Q: What surface does this antibody Fv cover on its target, a MaoC-like domain-containing protein?

Target: MTITYDSVSVGDALPPHTSAPISRHTLALYCGASGDHNPIHVDSDFARSSGMPDVFAHGMLSMAFLAQLLTKWVPQEQIRHWGVRFTSITPVQVKVQCTGKVIEKFEADGERRVRLEITAATDKGQQTLAGDAIVALP

Starting design: VH: EVKLVESEGGLVQPGSSMKFSCTASGFPIIELSTAWVRQVPGKGLEWVANIEVGMGKSDYLDSLKSRFIISRDNAKNILYLQMSSLKSEDTATYYCARDDPDLYYAYWGQGTTLTVSS VL: DIVMTQSQKFMSTSVGDRVSVTCKASQNIGSRLAWYQQKPGQSPKALIYSASNRVSGVPDRFTGSGSGTDFTLTINNVQSEDLAYFCQQYRILSSTFGGGTKLEIK

Computed backbone of the complex, before any changes:
Amino acid sequence: MTITYDSVSVGDALPPHTSAPISRHTLALYCGASGDHNPIHVDSDFARSSGMPDVFAHGMLSMAFLAQLLTKWVPQEQIRHWGVRFTSITPVQVKVQCTGKVIEKFEADGERRVRLEITAATDKGQQTLAGDAIVALP
Amino acid sequence: EVKLVESEGGLVQPGSSMKFSCTASGFPIIELSTAWVRQVPGKGLEWVANIEVGMGKSDYLDSLKSRFIISRDNAKNILYLQMSSLKSEDTATYYCARDDPDLYYAYWGQGTTLTVSS
Amino acid sequence: DIVMTQSQKFMSTSVGDRVSVTCKASQNIGSRLAWYQQKPGQSPKALIYSASNRVSGVPDRFTGSGSGTDFTLTINNVQSEDLAYFCQQYRILSSTFGGGTKLEIK
């Protein structure tokens, strides 16, 4: 199941990816596993004292869901670059909906590549990540 | 109601320092990215610096990185711009702005003017 | 750096006309472009984001189009208050703006 350069056109959408709802249990486990111990992600009293309605997902956890959009599309070793900007918080208990679109086809370093516009949003429609990726295609 | 109000501007000499504040109301300043954007007479708008949503990572226009510091006080809901070693080219109207989650600047303060001249 | 070019600094028009303001990016920015209106003595006001989406509350006489490098703001039924328009790329954090296009209303 190989995506090829010639099989892709500018404007094509990637298959979408949606996470499970982000549980408080997931945030507690991710806090320990990642080493990001900021209490704003796991302690509701701390989050509220900081002006937030509740805890919210770690930035890297939300990035991981968006990375799955790419790794479900192509082998990980074909990803040349990707990065995101955080546009809003990802609240606890939301699903993360990830989408991508081909915006450019080009050659660099003797290799055929595509540039992607990638986004994550909550299942309530609010964008949380905006990013770009560069993927090599055979 | 979302509102952003910049502190009073001023006239300063080259080499001076100055600090602007922006008081935000109607939203917690940690929830969305906030930025300083300046308008230089005759040259249009220029992004100066940004503090990212949540963890507060700061980013700057490269040419200003060594002289300008953006910061915020989450408890007081205030955004700051500390400017040092001011030059005549820093003369501009400075706006405090808040991103929409769709990354455009949805809310702007009314602006505050810095004049740097001898 | 991504340079945003608005090639026409001034455009003459009349109340009721249809005008098109153009903006060109030096690199492909996908759909990550906004349009702003600025009246004298006021801060900018967002009109369009993601190249073609109207900001809530903006009249439908403003429409945005384009993607990649070439973008257009179309203003139908020009009014006496329509003064200056700027584009902005936000594909990268170091956002950049066009130099602006001022409408001169006859």

A: It covers several strands and their neighboring loops. All structures and binding outcomes here are computational estimates, and none has been measured. Antibody residues are labelled heavy or light and numbered sequentially along each chain; unlabelled residues are the target's.

Q: What does heavy Glu31Met/Val53Pro/Leu103Tyr do?

A: It ranks better and becomes the working design. In CDR-H1, heavy Met31 keeps the Met52 contact and adds packing and a backbone hydrogen bond with Ile89, hydrophobic neighbors that plausibly suit methionine better than glutamate. In CDR-H2, heavy Pro53 adds Thr87 to valine's Phe86 and Ser88 contacts. Heavy Ser33 gains a backbone bond to Thr87, while heavy Tyr103 in CDR-H3 loses leucine's packing.

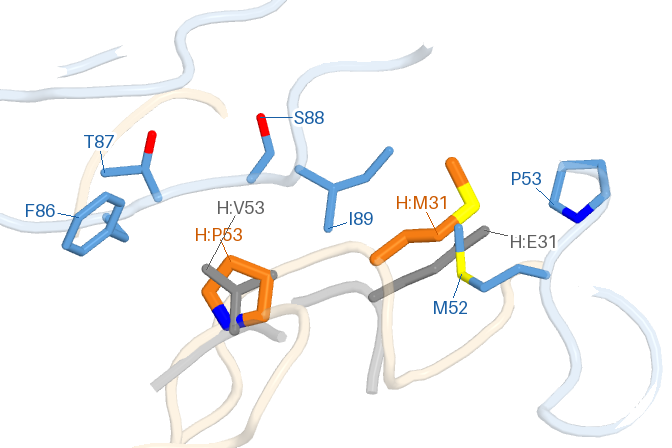
Heavy Val53Pro and Glu31Met near Met52, Phe86 and Ile89, with old side chains gray, new ones orange and target residues blue. Each close-up shows one of several predicted models, with close polar atoms joined by dashes; the description keeps to bonds found in a majority of the models.

Q: How about light Arg32Phe/Tyr90Phe/Leu93Arg?

A: This candidate is a far poorer predicted binder. Light Arg32 in CDR-L1 makes a salt bridge with Glu117 and hydrogen bonds to the Ile118 and Gly131 backbones; phenylalanine offers only packing. Both CDR-L3 replacements still contact Arg85, so the lost polar bonds are the likeliest cause.

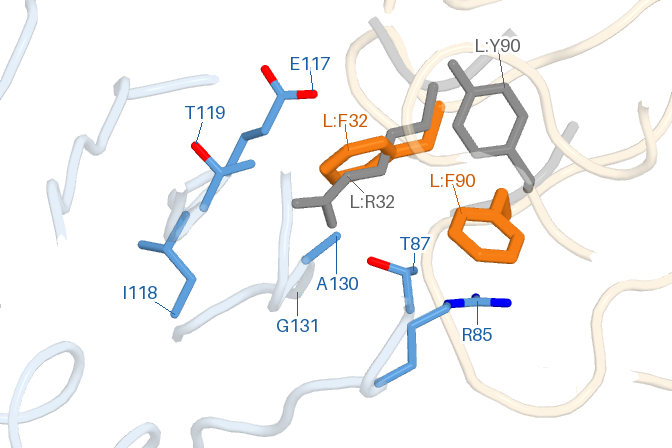
Light Arg32Phe and Tyr90Phe with Arg85, Glu117 and Gly131.

Q: And heavy Gly54Asp with light Arg32Phe?

A: The pair ranks far worse. Heavy Asp54 reaches Phe56, but light Phe32 again gives up arginine's polar bonds, and the backbone bond between heavy Ser33 and Thr87 disappears.

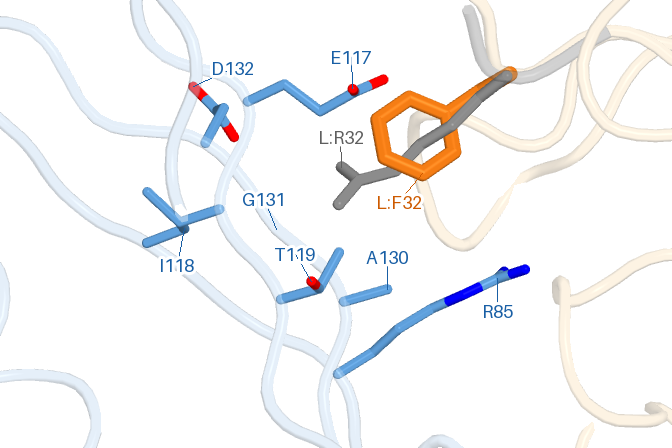
Light Arg32Phe beside Glu117, Ile118 and Gly131.

Q: What comes of heavy Ser33Ala/Met55Lys/Pro101Gly?

A: These mutations are predicted to be beneficial and are kept. Heavy Ala33 retains the backbone bond to Thr87 and now also rests against it, as a small methyl group can. Heavy Lys55 loses methionine's Asn38 contact, and heavy Gly101 only grazes Gln127, where proline packed. The contacts do not fully explain the gain.

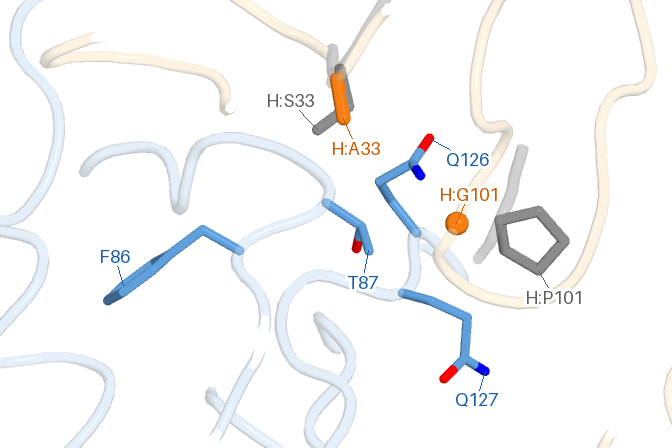
Heavy Pro101Gly and Ser33Ala with Thr87, Gln126 and Gln127.

Q: What about heavy Gly54Asp/Asp100Glu?

A: The result is a better predicted binder and the new working design. Heavy Asp54 meets Phe56, where glycine had no side chain to offer, while heavy Glu100 merely brushes Gln126, as aspartate did. The added packing may explain the gain, which also points to light Arg32Phe as the trouble in the earlier pairing.

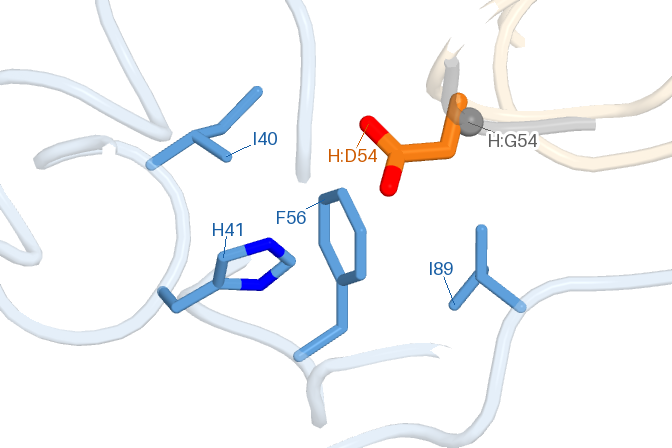
Heavy Gly54Asp near His41, Phe56 and Ile89.

Q: How does heavy Pro53Leu with light Tyr90His fare?

A: It is predicted to be very harmful. Leucine touches the same residues as proline, yet heavy Met31 and heavy Ala33 lose their backbone bonds to Ile89 and Thr87. Its bulk may push CDR-H1 out of position. Light His90 also trades a backbone bond to Arg85 for packing, so the cause is uncertain.

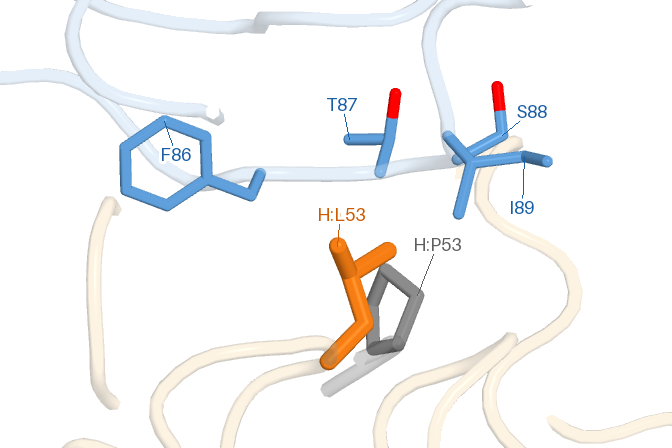
Heavy Pro53Leu with Phe86, Thr87 and Ser88.

Q: And heavy Gly101Lys/Asp102Tyr with light Gly30Leu?

A: A much weaker binder is expected. Heavy Tyr102 adds contact with Ala130, and light Leu30 settles against Ile103. However, heavy Lys101 loses the backbone bond to Thr87 that glycine makes in the working design, and light Asn28 and light Ser31 lose their bonds to Ile103 and Glu117. Extra packing apparently cannot repay those losses.

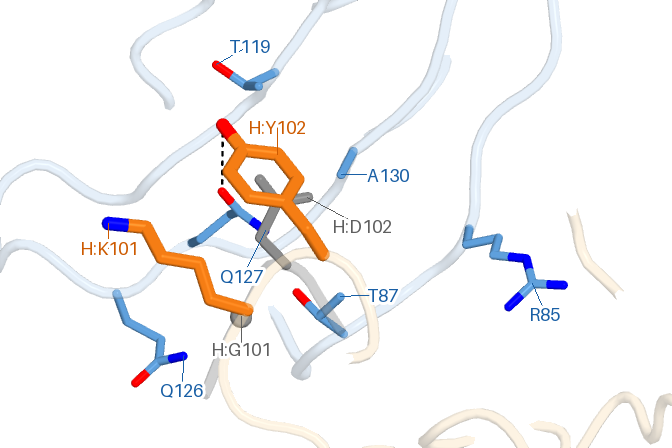
Heavy Asp102Tyr and Gly101Lys near Thr87, Gln127 and Ala130.

Q: What happens with heavy Asp54Trp and light Gly30Ser/Tyr90Leu?

A: That candidate ranks worse. Tryptophan extends beyond Phe56 to Asn38, Ile40 and His41, and light Ser30 contacts Ile103. But light Leu90 and light Ser31 lack the earlier backbone bonds to Arg85 and Glu117, which may outweigh the broader coverage.

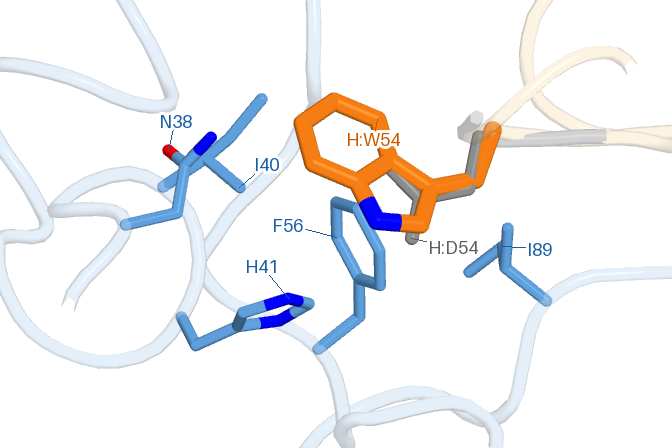
Heavy Asp54Trp among Asn38, Ile40, His41 and Phe56.

Q: What of heavy Pro53Thr/Asp102Tyr with light Ile92Phe?

A: The combination is predicted to be deleterious. Heavy Thr53 gains a backbone bond with Phe86 but loses proline's packing on Phe86 and Thr87. Heavy Tyr102 bonds to the Gly125 backbone, and light Phe92 keeps the backbone bond to Arg85. Losing proline's fit may matter, though the contacts give no clear explanation.

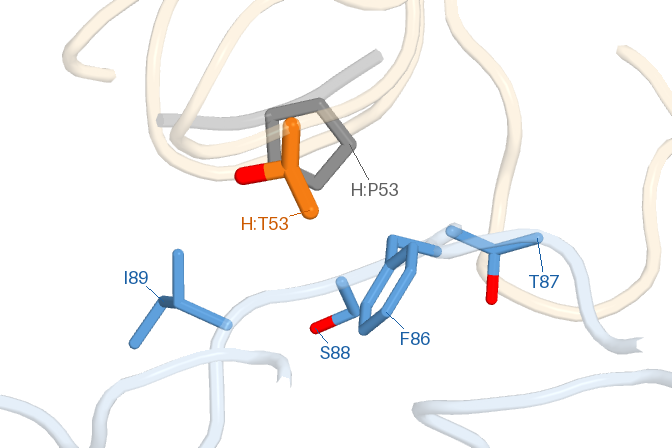
Heavy Pro53Thr beside Phe86, Thr87 and Ser88.

Q: How does light Asn28Tyr/Arg32His compare?

A: It ranks far worse. Light Tyr28 loses asparagine's bond to the Ile103 backbone. Light His32 hydrogen-bonds to Glu117 but, being shorter and mostly uncharged, does not reproduce arginine's salt bridges with Glu117 and Asp132. Light Ser31 also lets go of Glu117, suggesting that the loop's polar network unravels.

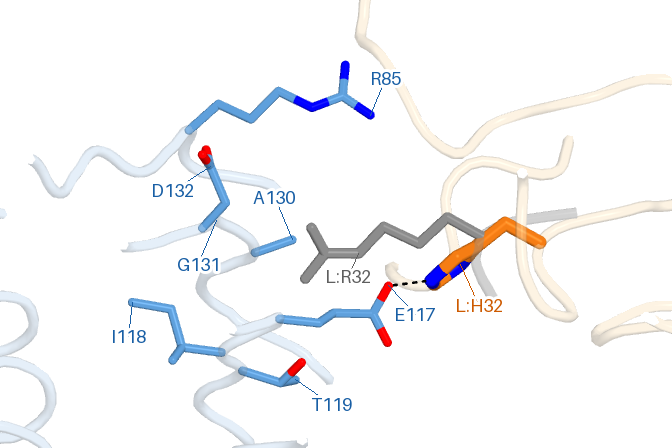
Light Arg32His with Glu117, Gly131 and Asp132.

Q: What does light Tyr90Phe do alone?

A: It is predicted to be helpful and joins the working design. The residue loses its backbone bond to Arg85, but heavy Met31, heavy Glu52 and heavy Glu100 gain hydrogen bonds to Ser88, Phe86 and Gln126. Light Arg32 also no longer sits near the like-charged Arg85. Removing the hydroxyl seems to act indirectly, letting the interface resettle.

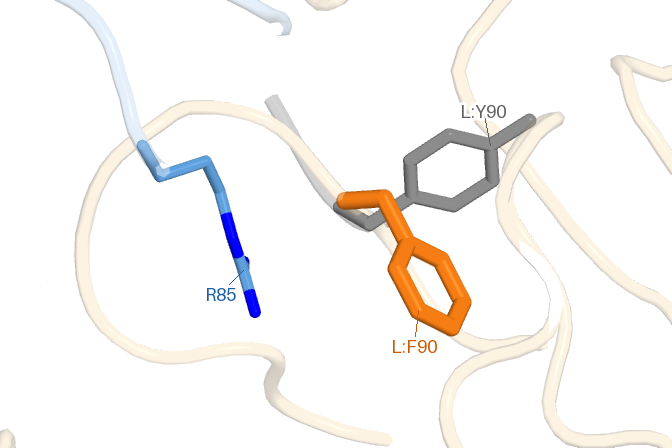
Light Tyr90Phe next to Arg85.

Q: And heavy Tyr103Lys?

A: This is a much poorer predicted binder. In the working design, heavy Tyr103 now lies against Gln127 and Ala130 and hydrogen-bonds to Gln127, which lysine hardly reaches. Bonds to Ser88 and Phe86 vanish too, although heavy Asp102 gains a salt bridge with Arg85. The ring probably braces the interface better than a flexible, charged chain.

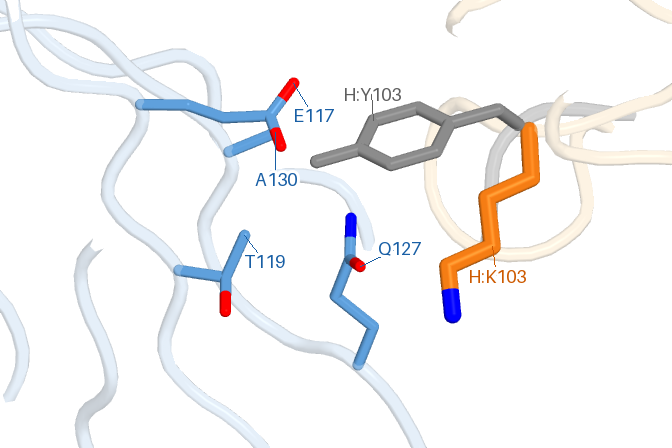
Heavy Tyr103Lys near Gln127 and Ala130.

Q: What about heavy Ile30Lys/Leu32Gly/Glu52Val?

A: It ranks far worse. Beforehand, heavy Ile30 rests on Met52, heavy Glu52 holds Phe86 by packing and a hydrogen bond, and heavy Leu32 only skims the target. The mutated antibody cannot be placed reliably, so its contacts cannot explain the drop.

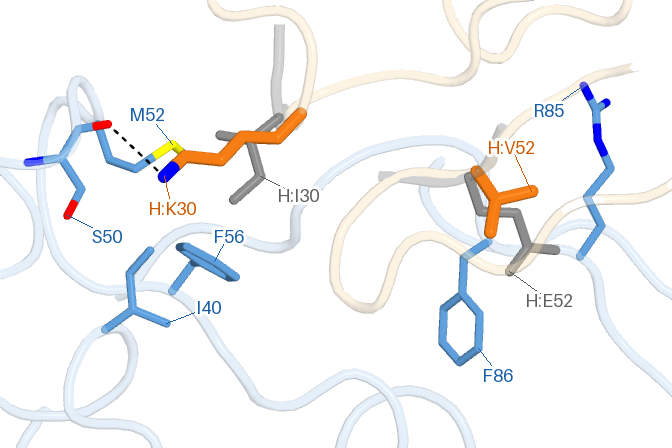
Heavy Ile30Lys and Glu52Val with Met52 and Phe86.

Q: What follows from light Arg32Ser/Ile92Gly?

A: The pair is predicted to be neutral, and the working design stays unchanged. Light Gly92 gives up only a faint Arg85 contact. Light Ser32 hydrogen-bonds to Glu117 but loses arginine's bonds to Gly131 and Asp132. Meanwhile, light Arg91 gains a salt bridge with Glu117 and a bond to the Gly131 backbone. Serine may leave room for this substitute arginine where phenylalanine and histidine do not.

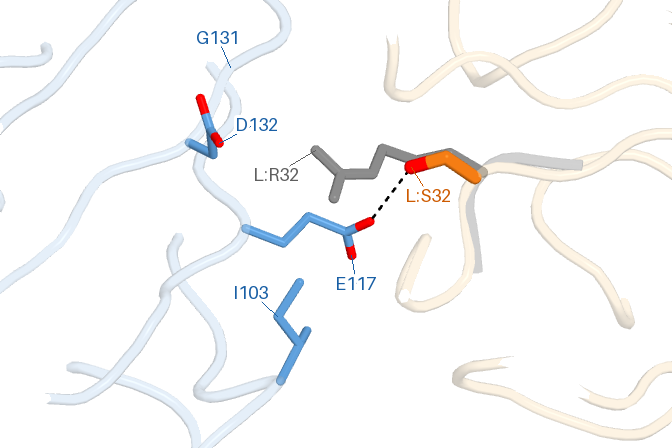
Light Arg32Ser beside Glu117, Gly131 and Asp132.

Q: Which design is best overall?

A: The one carrying heavy Glu31Met/Ser33Ala/Val53Pro/Gly54Asp/Met55Lys/Asp100Glu/Pro101Gly/Leu103Tyr and light Tyr90Phe. It ranks far better than the start, and its interface is confidently predicted.

Its sequence: VH: EVKLVESEGGLVQPGSSMKFSCTASGFPIIMLATAWVRQVPGKGLEWVANIEPDKGKSDYLDSLKSRFIISRDNAKNILYLQMSSLKSEDTATYYCARDEGDYYYAYWGQGTTLTVSS VL: DIVMTQSQKFMSTSVGDRVSVTCKASQNIGSRLAWYQQKPGQSPKALIYSASNRVSGVPDRFTGSGSGTDFTLTINNVQSEDLAYFCQQFRILSSTFGGGTKLEIK

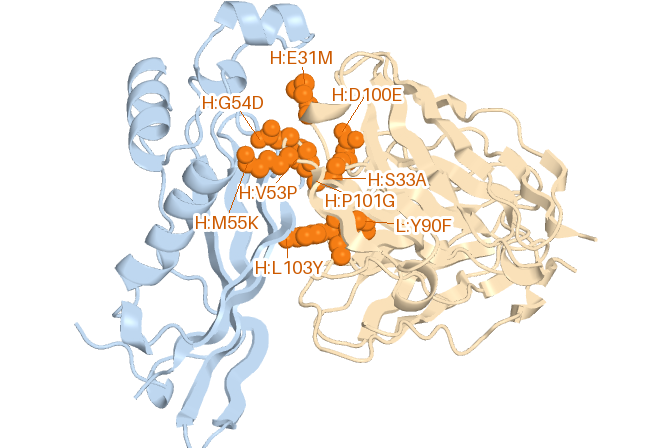
The whole final complex, with the target pale blue, the binder pale orange and side chains that differ from the start as orange spheres.

Q: What does this target want from a binder?

A: The predictions favor backbone pairing with Ile89 and Thr87 through heavy Met31 and heavy Ala33, supported by hydrophobic contact with Met52, a compact heavy Pro53 and heavy Asp54 against Phe56. Those residues arrive in groups, so their individual shares are uncertain. Single mutations support tyrosine over lysine at heavy 103 and phenylalanine over tyrosine at light 90.

At the acidic Glu117 and Asp132 patch, the predictions favor an arginine, supplied by light Arg32 or apparently by light Arg91. They disfavor combinations that put a ring at light 32, replace heavy Pro53, or add bulk at the expense of existing hydrogen bonds.